Designing a minibinder against a Lactococcus bacteriocin immunity protein

Target, the bacteriocin immunity protein from Lactococcus: MFYKKEIKFSDGELAFLDSIYNLSMSAEIKSDERNILLSAKKELEKTGNVPKSINDLMNSFRLGAVQRSLSKPVSEFYSKLYQSNSATSGLTKGVALSTALLPIWDS

Starting binder: SRAERYERELERLYRAALREIRRLEVLVEDNPLLRQYFGHSARIIEKIAERGYEKILEAIARGEDDEVLDRILRKARRKVSERLRMLRELAENN

A model of the two together, with the target as the first chain:
Amino acid sequence: MFYKKEIKFSDGELAFLDSIYNLSMSAEIKSDERNILLSAKKELEKTGNVPKSINDLMNSFRLGAVQRSLSKPVSEFYSKLYQSNSATSGLTKGVALSTALLPIWDS
Amino acid sequence: SRAERYERELERLYRAALREIRRLEVLVEDNPLLRQYFGHSARIIEKIAERGYEKILEAIARGEDDEVLDRILRKARRKVSERLRMLRELAENN
């Protein structure tokens, strides 16, 4: 209680977490991709540090993205993170992540 | 009216999903991240129902028949069901 801060996540951070949970359960991803995502989930549950988790995941998937070896779901996720990471502020980045990662109805 | 019938169906969907989320929240009450994620999921389900109703109203305005409206309702039900399945998995593996 005394050293715990209540960590509150933005909608963009929760959309990022949504993607991690959904992808880690997908049958369409590769087993090494699943291990990377499960490791990120575990670390995020301990630290609450979403910006670090985004950077670590982008670094972990970067070679596969360059080589076009990522599964389709992970490739789409990586592309959305890359596009959203161009935002210049935390608020703008949060809105961009929520929009990019969590389409409510489309298609 | 047709609009009211589909609104009641979407409201029933939302309320049933919210009840299931509250039941599952007991299993994740010790995990602050999952608790927030479950709250987020409840808001997403509310948005699914709201967007589904918007699509119903748009289809009625276009003169679409009940088969089109039923497809919209089925899509909302599918999206909610998929999210609840994910939440159950997260709660069971917590």
């Amino acid at each position: 209680m005394f050293y715990k801060k209540e960590i509150k996540f933005s909608d963009g951070e929760l959309a990022f977490l949504d993607s991690i949970y959904n992808l880690s359960m997908s049958a369409e991803i590769k087993s090494d991709e699943r291990n990377i995502l499960l490791s990120a989930k575990k670390e995020l549950e301990k630290t609450g540090n979403v910006p670090k988790s985004i950077n670590d995941l982008m670094n972990s998937f970067r070679l596969g993205a360059v080589q076009r070896s990522l599964s389709k779901p992970v490739s789409e996720f990586y592309s959305k993170l890359y596009q959203s990471n161009s935002a210049t502020s935390g608020l703008t980045k949060g809105v961009a992540l929520s929009t990019a990662l969590l389409p409510i109805w489309d298609s | 009216s047709r609009a009211e019938r589909y609104e009641r169906e979407l409201e029933r969907l939302y309320r049933a999903a919210l009840r299931e989320i509250r039941r599952l929240e007991v299993l994740v009450e010790d995990n602050p991240l999952l608790r927030q994620y479950f709250g987020h999921s409840a808001r997403i389900i509310e948005k699914i129902a709201e967007r589904g109703y918007e699509k119903i109203l748009e289809a009625i305005a276009r003169g679409e028949d009940d088969e089109v409206l039923d497809r919209i309702l089925r899509k909302a039900r599918r999206k909610v069901s998929e999210r609840l399945r994910m939440l159950r998995e997260l709660a069971e593996n917590n």

All structures and binding effects described here are computed predictions, not experimental measurements.

1. Q: Should the binder change I72W be avoided?
A: Not necessarily; it is predicted to be neutral. Binder I72, on helix 3, rests against target W105, and tryptophan does likewise. The larger ring finds no new partner, and binder K75 loses its hydrogen bond to the backbone of target W105. The starting design remains the baseline.

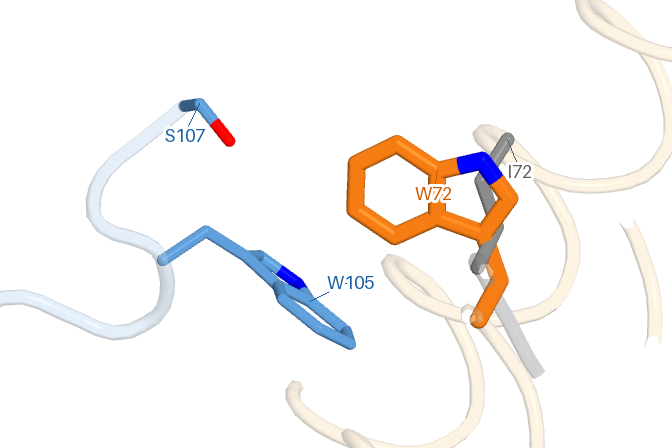
I72W beside target W105 and S107, with the old side chain in gray, the new one in orange and target residues in blue. Only one of the repeated predictions is pictured each time, with dashes for its possible hydrogen bonds; the text goes by what most predictions agree on, which may be fewer bonds.

2. Q: Do L33F, Q36K and M86K together improve complementarity with the target?
A: No, predicted binding worsens. In the baseline, binder L33 sits among target F9, L17, L44 and E45, binder Q36 hydrogen-bonds to the target backbone at I7 and F9, and binder M86 lies against target N22 and M25. The candidate cannot be placed reliably, so its contacts cannot show which change is responsible.

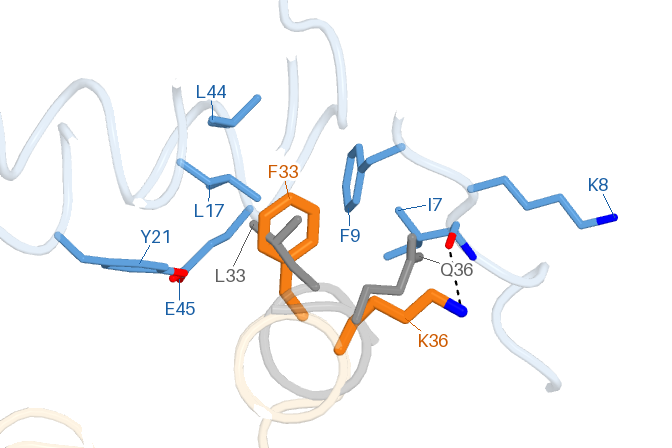
L33F and Q36K with target I7, F9, L17, L44 and E45.

3. Q: Should I expect H40S to leave binding intact, or change it?
A: Expect a change for the worse. Binder H40, on helix 2, leans on target L14. No dependable arrangement emerges for the serine candidate, but trading a ring for a small polar group plausibly leaves that leucine less well covered.

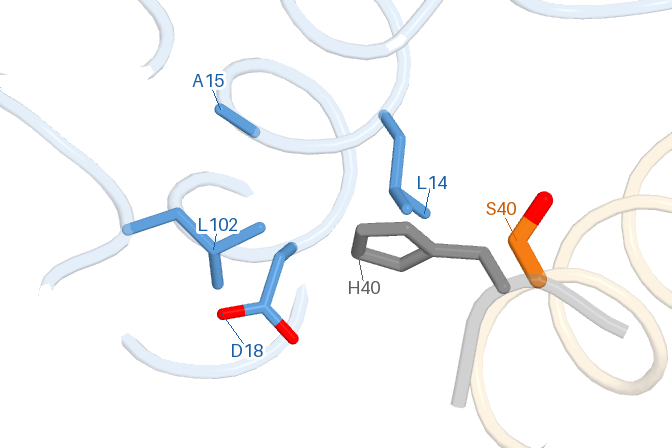
H40S near target L14, A15, D18 and L102.

4. Q: Is the I72T candidate worse at binding than the baseline?
A: No, they are predicted to be comparable. Threonine touches target W105, as isoleucine and tryptophan do, suggesting that this position tolerates a range of sizes and some polarity. The binder keeps I72.

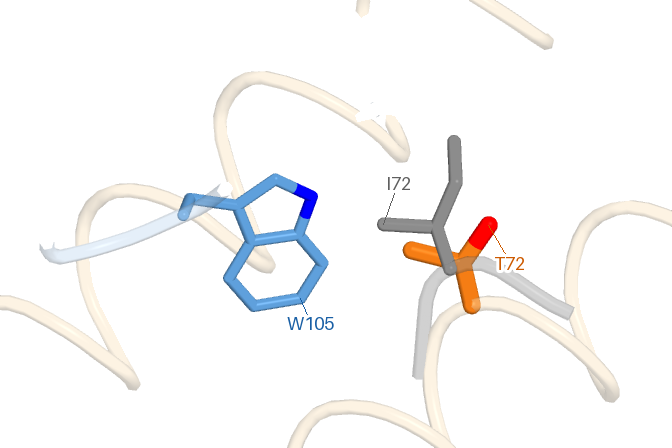
I72T next to target W105.

5. Q: Is the Y37L candidate likely to gain or lose affinity?
A: It is predicted to lose a great deal. Binder Y37, on helix 2, lies against target L17, D18 and Y21 and hydrogen-bonds to that aspartate. Leucine offers neither an aromatic ring nor a hydroxyl. Either loss could matter, though the candidate's placement is too uncertain to tell.

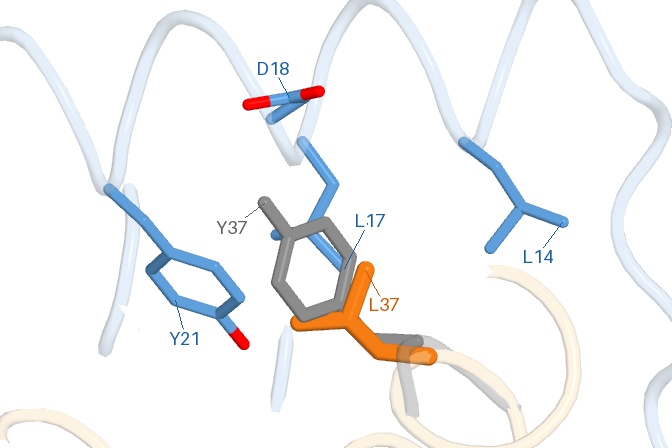
Y37L laid onto the baseline's pose, with target L14, L17, D18 and Y21.

6. Q: Is binding lower or higher after L33W?
A: Lower, according to the prediction. Binder L33, on helix 2, fits between target F9, L17, L44 and E45. Tryptophan may be too bulky for that space, although there is no trustworthy model of the complex to confirm this.

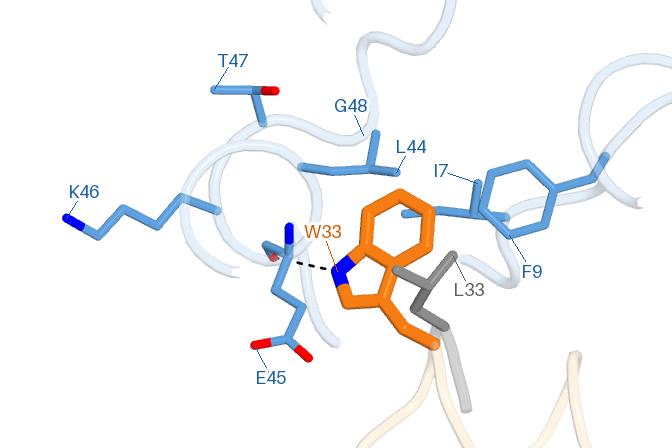
L33W with target I7, F9, L44 and E45.

7. Q: Should H40F be avoided?
A: No, it greatly boosts predicted binding. Where histidine meets only target L14, phenylalanine also reaches target L17, D18 and Y21. A nonpolar ring probably suits this largely hydrophobic helix face better. The binder shifts as well, moving its L33 from target F9, L17 and E45 toward target Y21, M25 and L38. This candidate becomes the baseline.

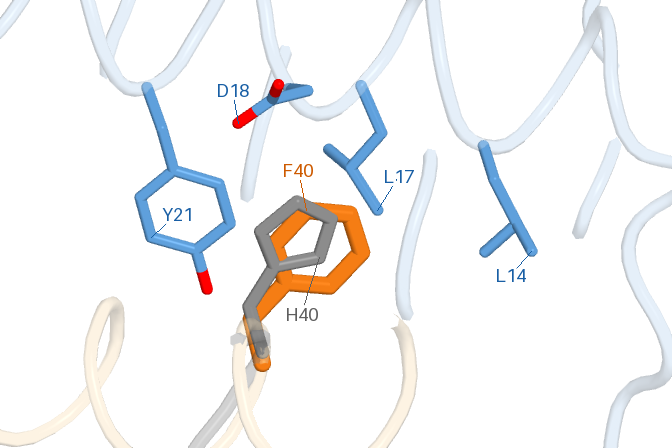
H40F with target L14, L17, D18 and Y21, the old binder laid onto the new pose.

8. Q: Does M86I improve complementarity at the interface?
A: No, modelled binding is essentially unchanged. Binder M86, on helix 3, now only grazes target N22, and isoleucine holds no lasting contact, so there seems little to lose. Binder K79 gains a hydrogen bond to the backbone of target I104 without evident benefit. The change is not kept.

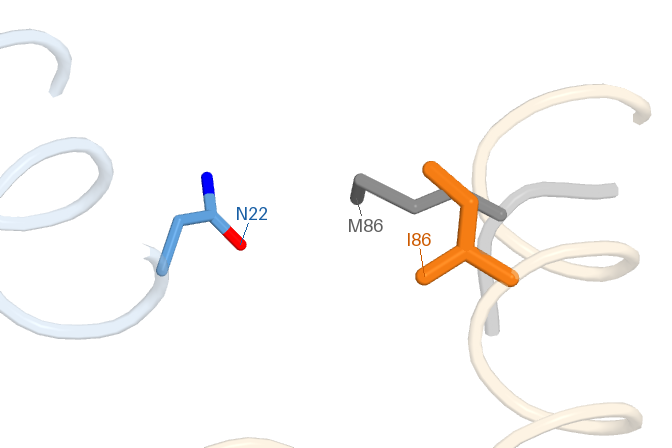
M86I near target N22.

9. Q: Should I expect K79L, R83Y and N94Q together to leave binding intact?
A: No, expect it to become much worse. On helix 3, binder K79 lies along target W105 and binder R83 forms a salt bridge with target D18, while binder N94, at the chain's end, has no stable partner. The candidate's position is unresolved. Removing positive charge near target D18 is a plausible cost, but the changes are not tested separately.

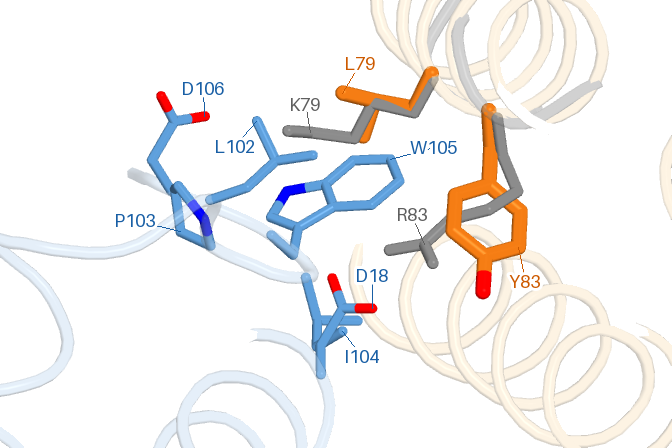
K79L and R83Y laid onto the baseline's pose, with target D18, I104 and W105.

10. Q: Is the candidate with P32N, Y53R and E89V worse at binding than the baseline?
A: No, it is predicted to be better. None of the replaced residues engages the target consistently. Now binder N32, on helix 2, touches target E6 and hydrogen-bonds to the backbone of target I7, while binder V89, on helix 3, gives target M25 a nonpolar neighbor. Binder R53 remains unengaged. The binder shifts, returning its L33 to target F9, L17 and E45. Any of these gains could contribute, and all three changes enter the baseline.

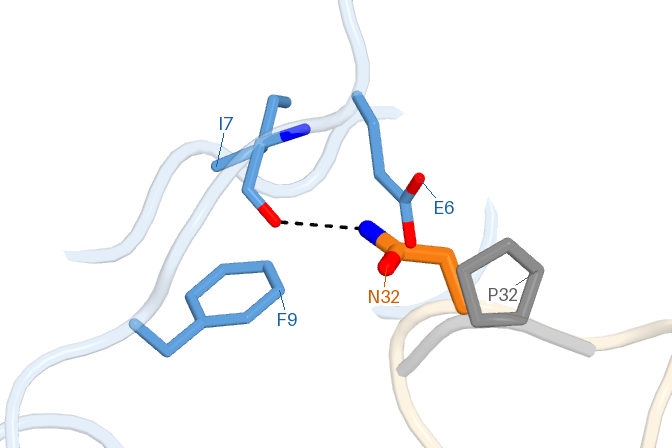
P32N with target E6, I7 and F9, the old binder laid onto the new pose.

11. Q: Is L33F on its own likely to gain or lose affinity?
A: It is expected to lose affinity. Phenylalanine keeps leucine's contacts with target F9 and E45 but exchanges target L17 for L44. Taken with the tryptophan result, this suggests that aromatic rings fit here less well than a compact aliphatic side chain.

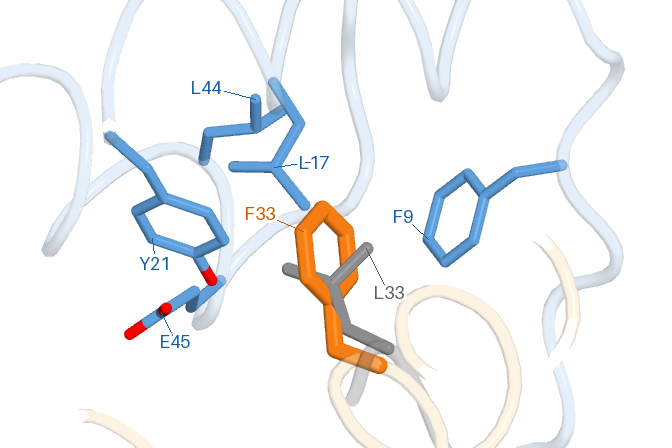
L33F among target F9, L17, Y21, L44 and E45.

12. Q: Is binding lower or higher after V89M?
A: Neither; the prediction is essentially the same. Valine and methionine both rest on target M25, so the extra length appears to add nothing to this nonpolar contact. The binder keeps V89.

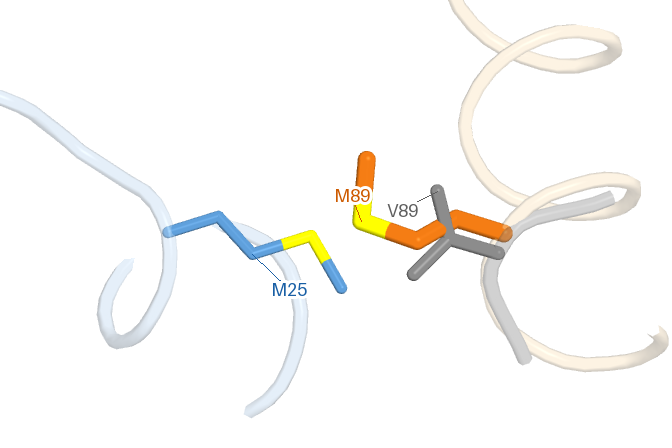
V89M beside target M25.

13. Q: Should the combination of L33V, F40V and K79M be avoided?
A: Yes, predicted binding drops sharply. Binder V33 retains leucine's partners. Binder F40 spans target D11, L14, A15, D18 and L102 in the baseline, whereas valine touches only target L14 and L97. Binder M79 lies against target I104 and W105 but lacks lysine's hydrogen bond to the I104 backbone. The lost ring and the lost bond are both reasonable suspects.

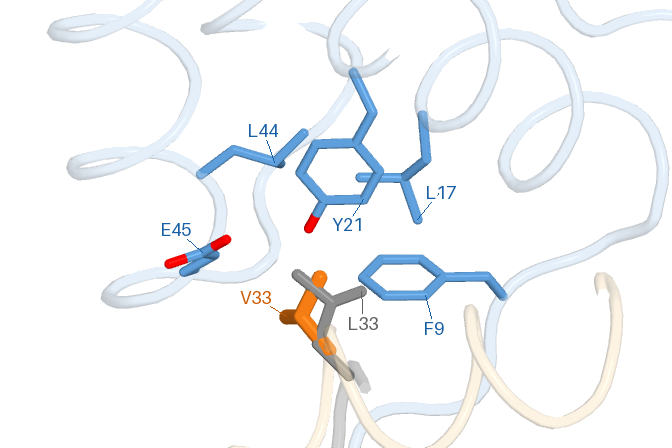
L33V among target F9, L17, Y21, L44 and E45.

14. Q: Do L33N, R43W and K75L together improve complementarity?
A: No, computed binding is far weaker. Polar binder N33 leaves target F9, L17 and E45 and merely brushes target M25 and L38. Binder W43 trades a salt bridge with target D11 for packing against target K4, F9 and L14. Binder L75 gives up lysine's packing and backbone hydrogen bond at target W105, only skimming target S107. The whole binder also shifts, and no single change can be blamed.

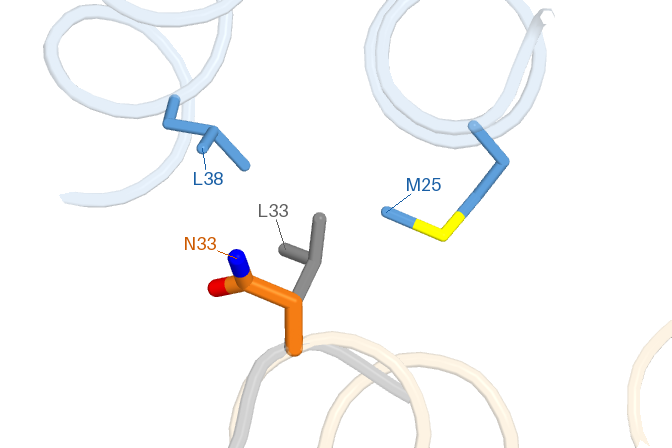
L33N with target M25 and L38, the old binder laid onto the new pose.

15. Q: Should I expect L33I to leave binding intact, or change it?
A: Expect a change for the better. Isoleucine stays against target F9 and E45, although both it and binder Y37 lose touch with target L17. Elsewhere, binder K79 gains a hydrogen bond to the backbone of target W105. Different branching at the same size may seat the binder more comfortably, but the local contacts do not explain the gain. L33I joins the baseline.

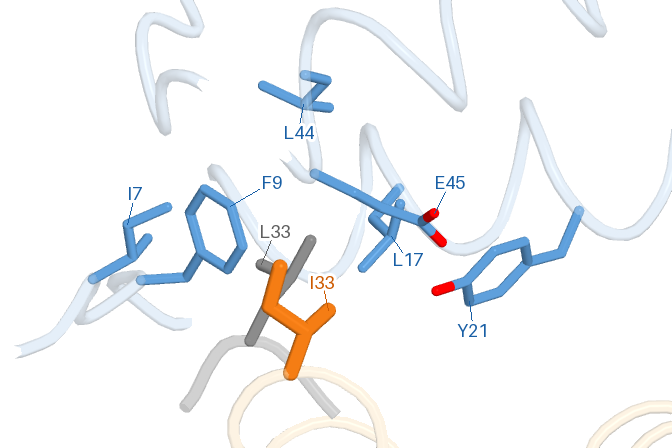
L33I with target F9, L17, Y21, L44 and E45.

16. Q: Is the L90Q candidate worse at binding than the baseline?
A: Yes, it is modelled as worse. Binder L90, on helix 3, covers target Y21 and M25, while the more polar glutamine keeps only M25. The binder shifts, pulling its N32 off target E6 and I7 and its I33 off target F9. Leucine's hydrophobic packing may therefore help hold the wider interface in register.

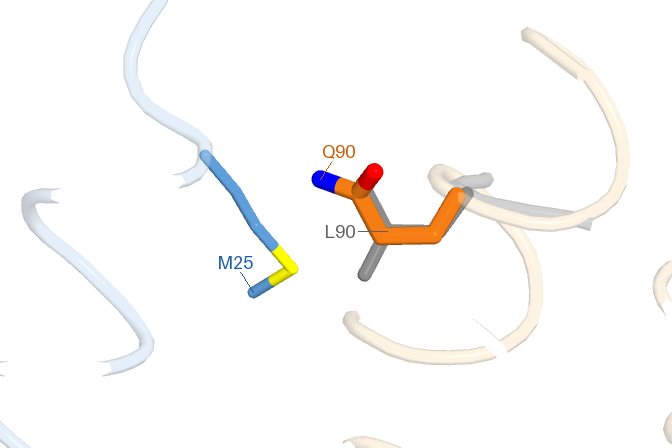
L90Q beside target M25, the old binder laid onto the new pose.

17. Q: Is the candidate with Q36M, Y37L and K55Y likely to gain or lose affinity?
A: A large loss is predicted. Binder M36 touches target K8 and F9 but cannot reproduce glutamine's hydrogen bonds to that loop's backbone. Binder L37 meets target L17, D18 and Y21 without tyrosine's bond to D18, and binder Y55, like lysine, rests on target W105. Binder K79 also loses its backbone bonds, though binder N32 gains a bond to target E6. Packing seems a poor substitute for the lost hydrogen bonds, consistent with the earlier result for Y37L alone.

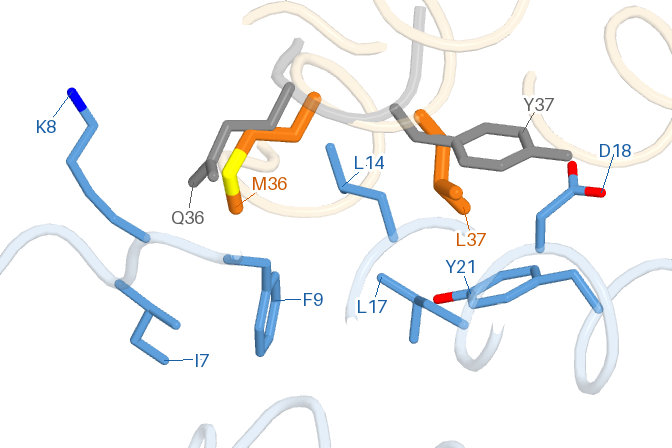
Y37L and Q36M with target I7, K8, F9, L17, D18 and Y21.

18. Q: Is binding lower or higher after F40S?
A: Predicted binding is lower. Phenylalanine covers target L14, A15, D18 and L102, whereas serine reaches only L14. The salt bridge between binder R43 and target D11 disappears too. As with H40S, serine appears too small to fill this site.

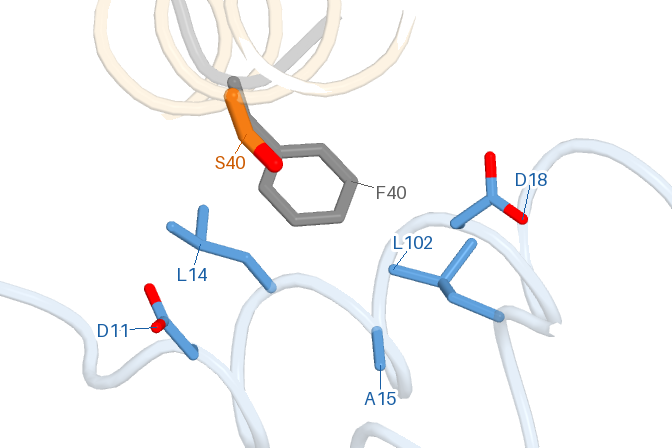
F40S with target D11, L14, A15, D18 and L102.

19. Q: Should the combination of Q36F, K75E and R83E be avoided?
A: Yes, predicted binding falls steeply. In the baseline, binder Q36 bonds to the target backbone at I7 and F9, binder K75 does so at target W105, and binder R83 pairs with target D18. The new side chains cannot donate those bonds, and binder E83 could repel target D18. This remains inference, since the candidate has no reliable placement and the changes come together.

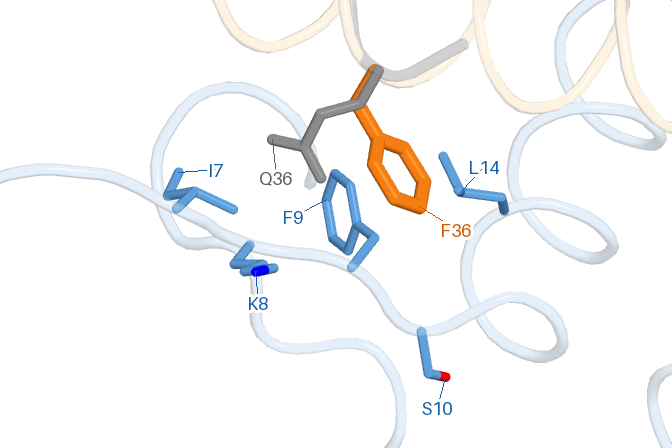
Q36F laid onto the baseline's pose, with target I7, K8, F9, S10 and L14.

The best design carries P32N, L33I, H40F, Y53R and E89V, and is predicted to bind far better than the starting binder, with a confidently modelled interface.

Final binder: SRAERYERELERLYRAALREIRRLEVLVEDNNILRQYFGFSARIIEKIAERGREKILEAIARGEDDEVLDRILRKARRKVSERLRMLRVLAENN

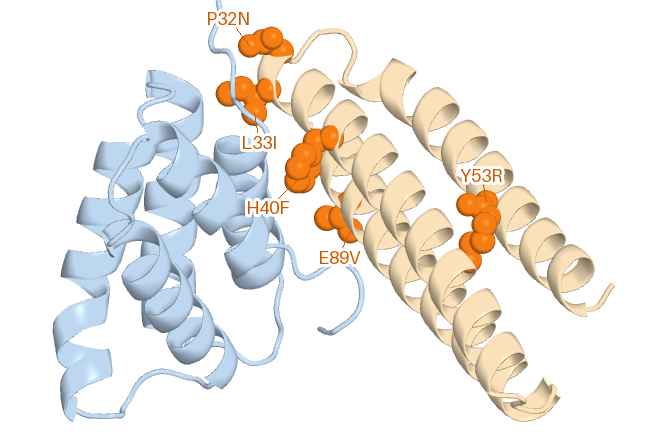
The final complex, with the target in pale blue, the binder in pale orange and side chains that differ from the start as orange spheres.

On binder helix 2, the predictions favor aromatic rings facing the target helix that carries L14, D18 and Y21. Phenylalanine at binder position 40 gives the largest predicted gain, and tyrosine at 37 combines packing with a hydrogen bond to target D18. Binder position 33 does best with a medium-sized aliphatic side chain, isoleucine ahead of leucine, against target F9 and E45. On helix 3, leucine is favored at 90, over target Y21 and M25.

The predictions also favor keeping the surrounding polar contacts, though this evidence comes from combined changes. Binder N32 and Q36 bond to the backbone of the target's I7 to F9 loop, binder K75 and K79 bond to the backbone around target W105, and binder R43 and R83 pair with target D11 and D18, respectively.

Binder positions 72 and 86 tolerate the single changes tried, and 89 accepts valine or methionine. The predictions argue against aromatic bulk at binder position 33, leucine at 37, small side chains at 40, glutamine at 90, and combinations that strip away the hydrogen-bond donors and positive charges facing the target.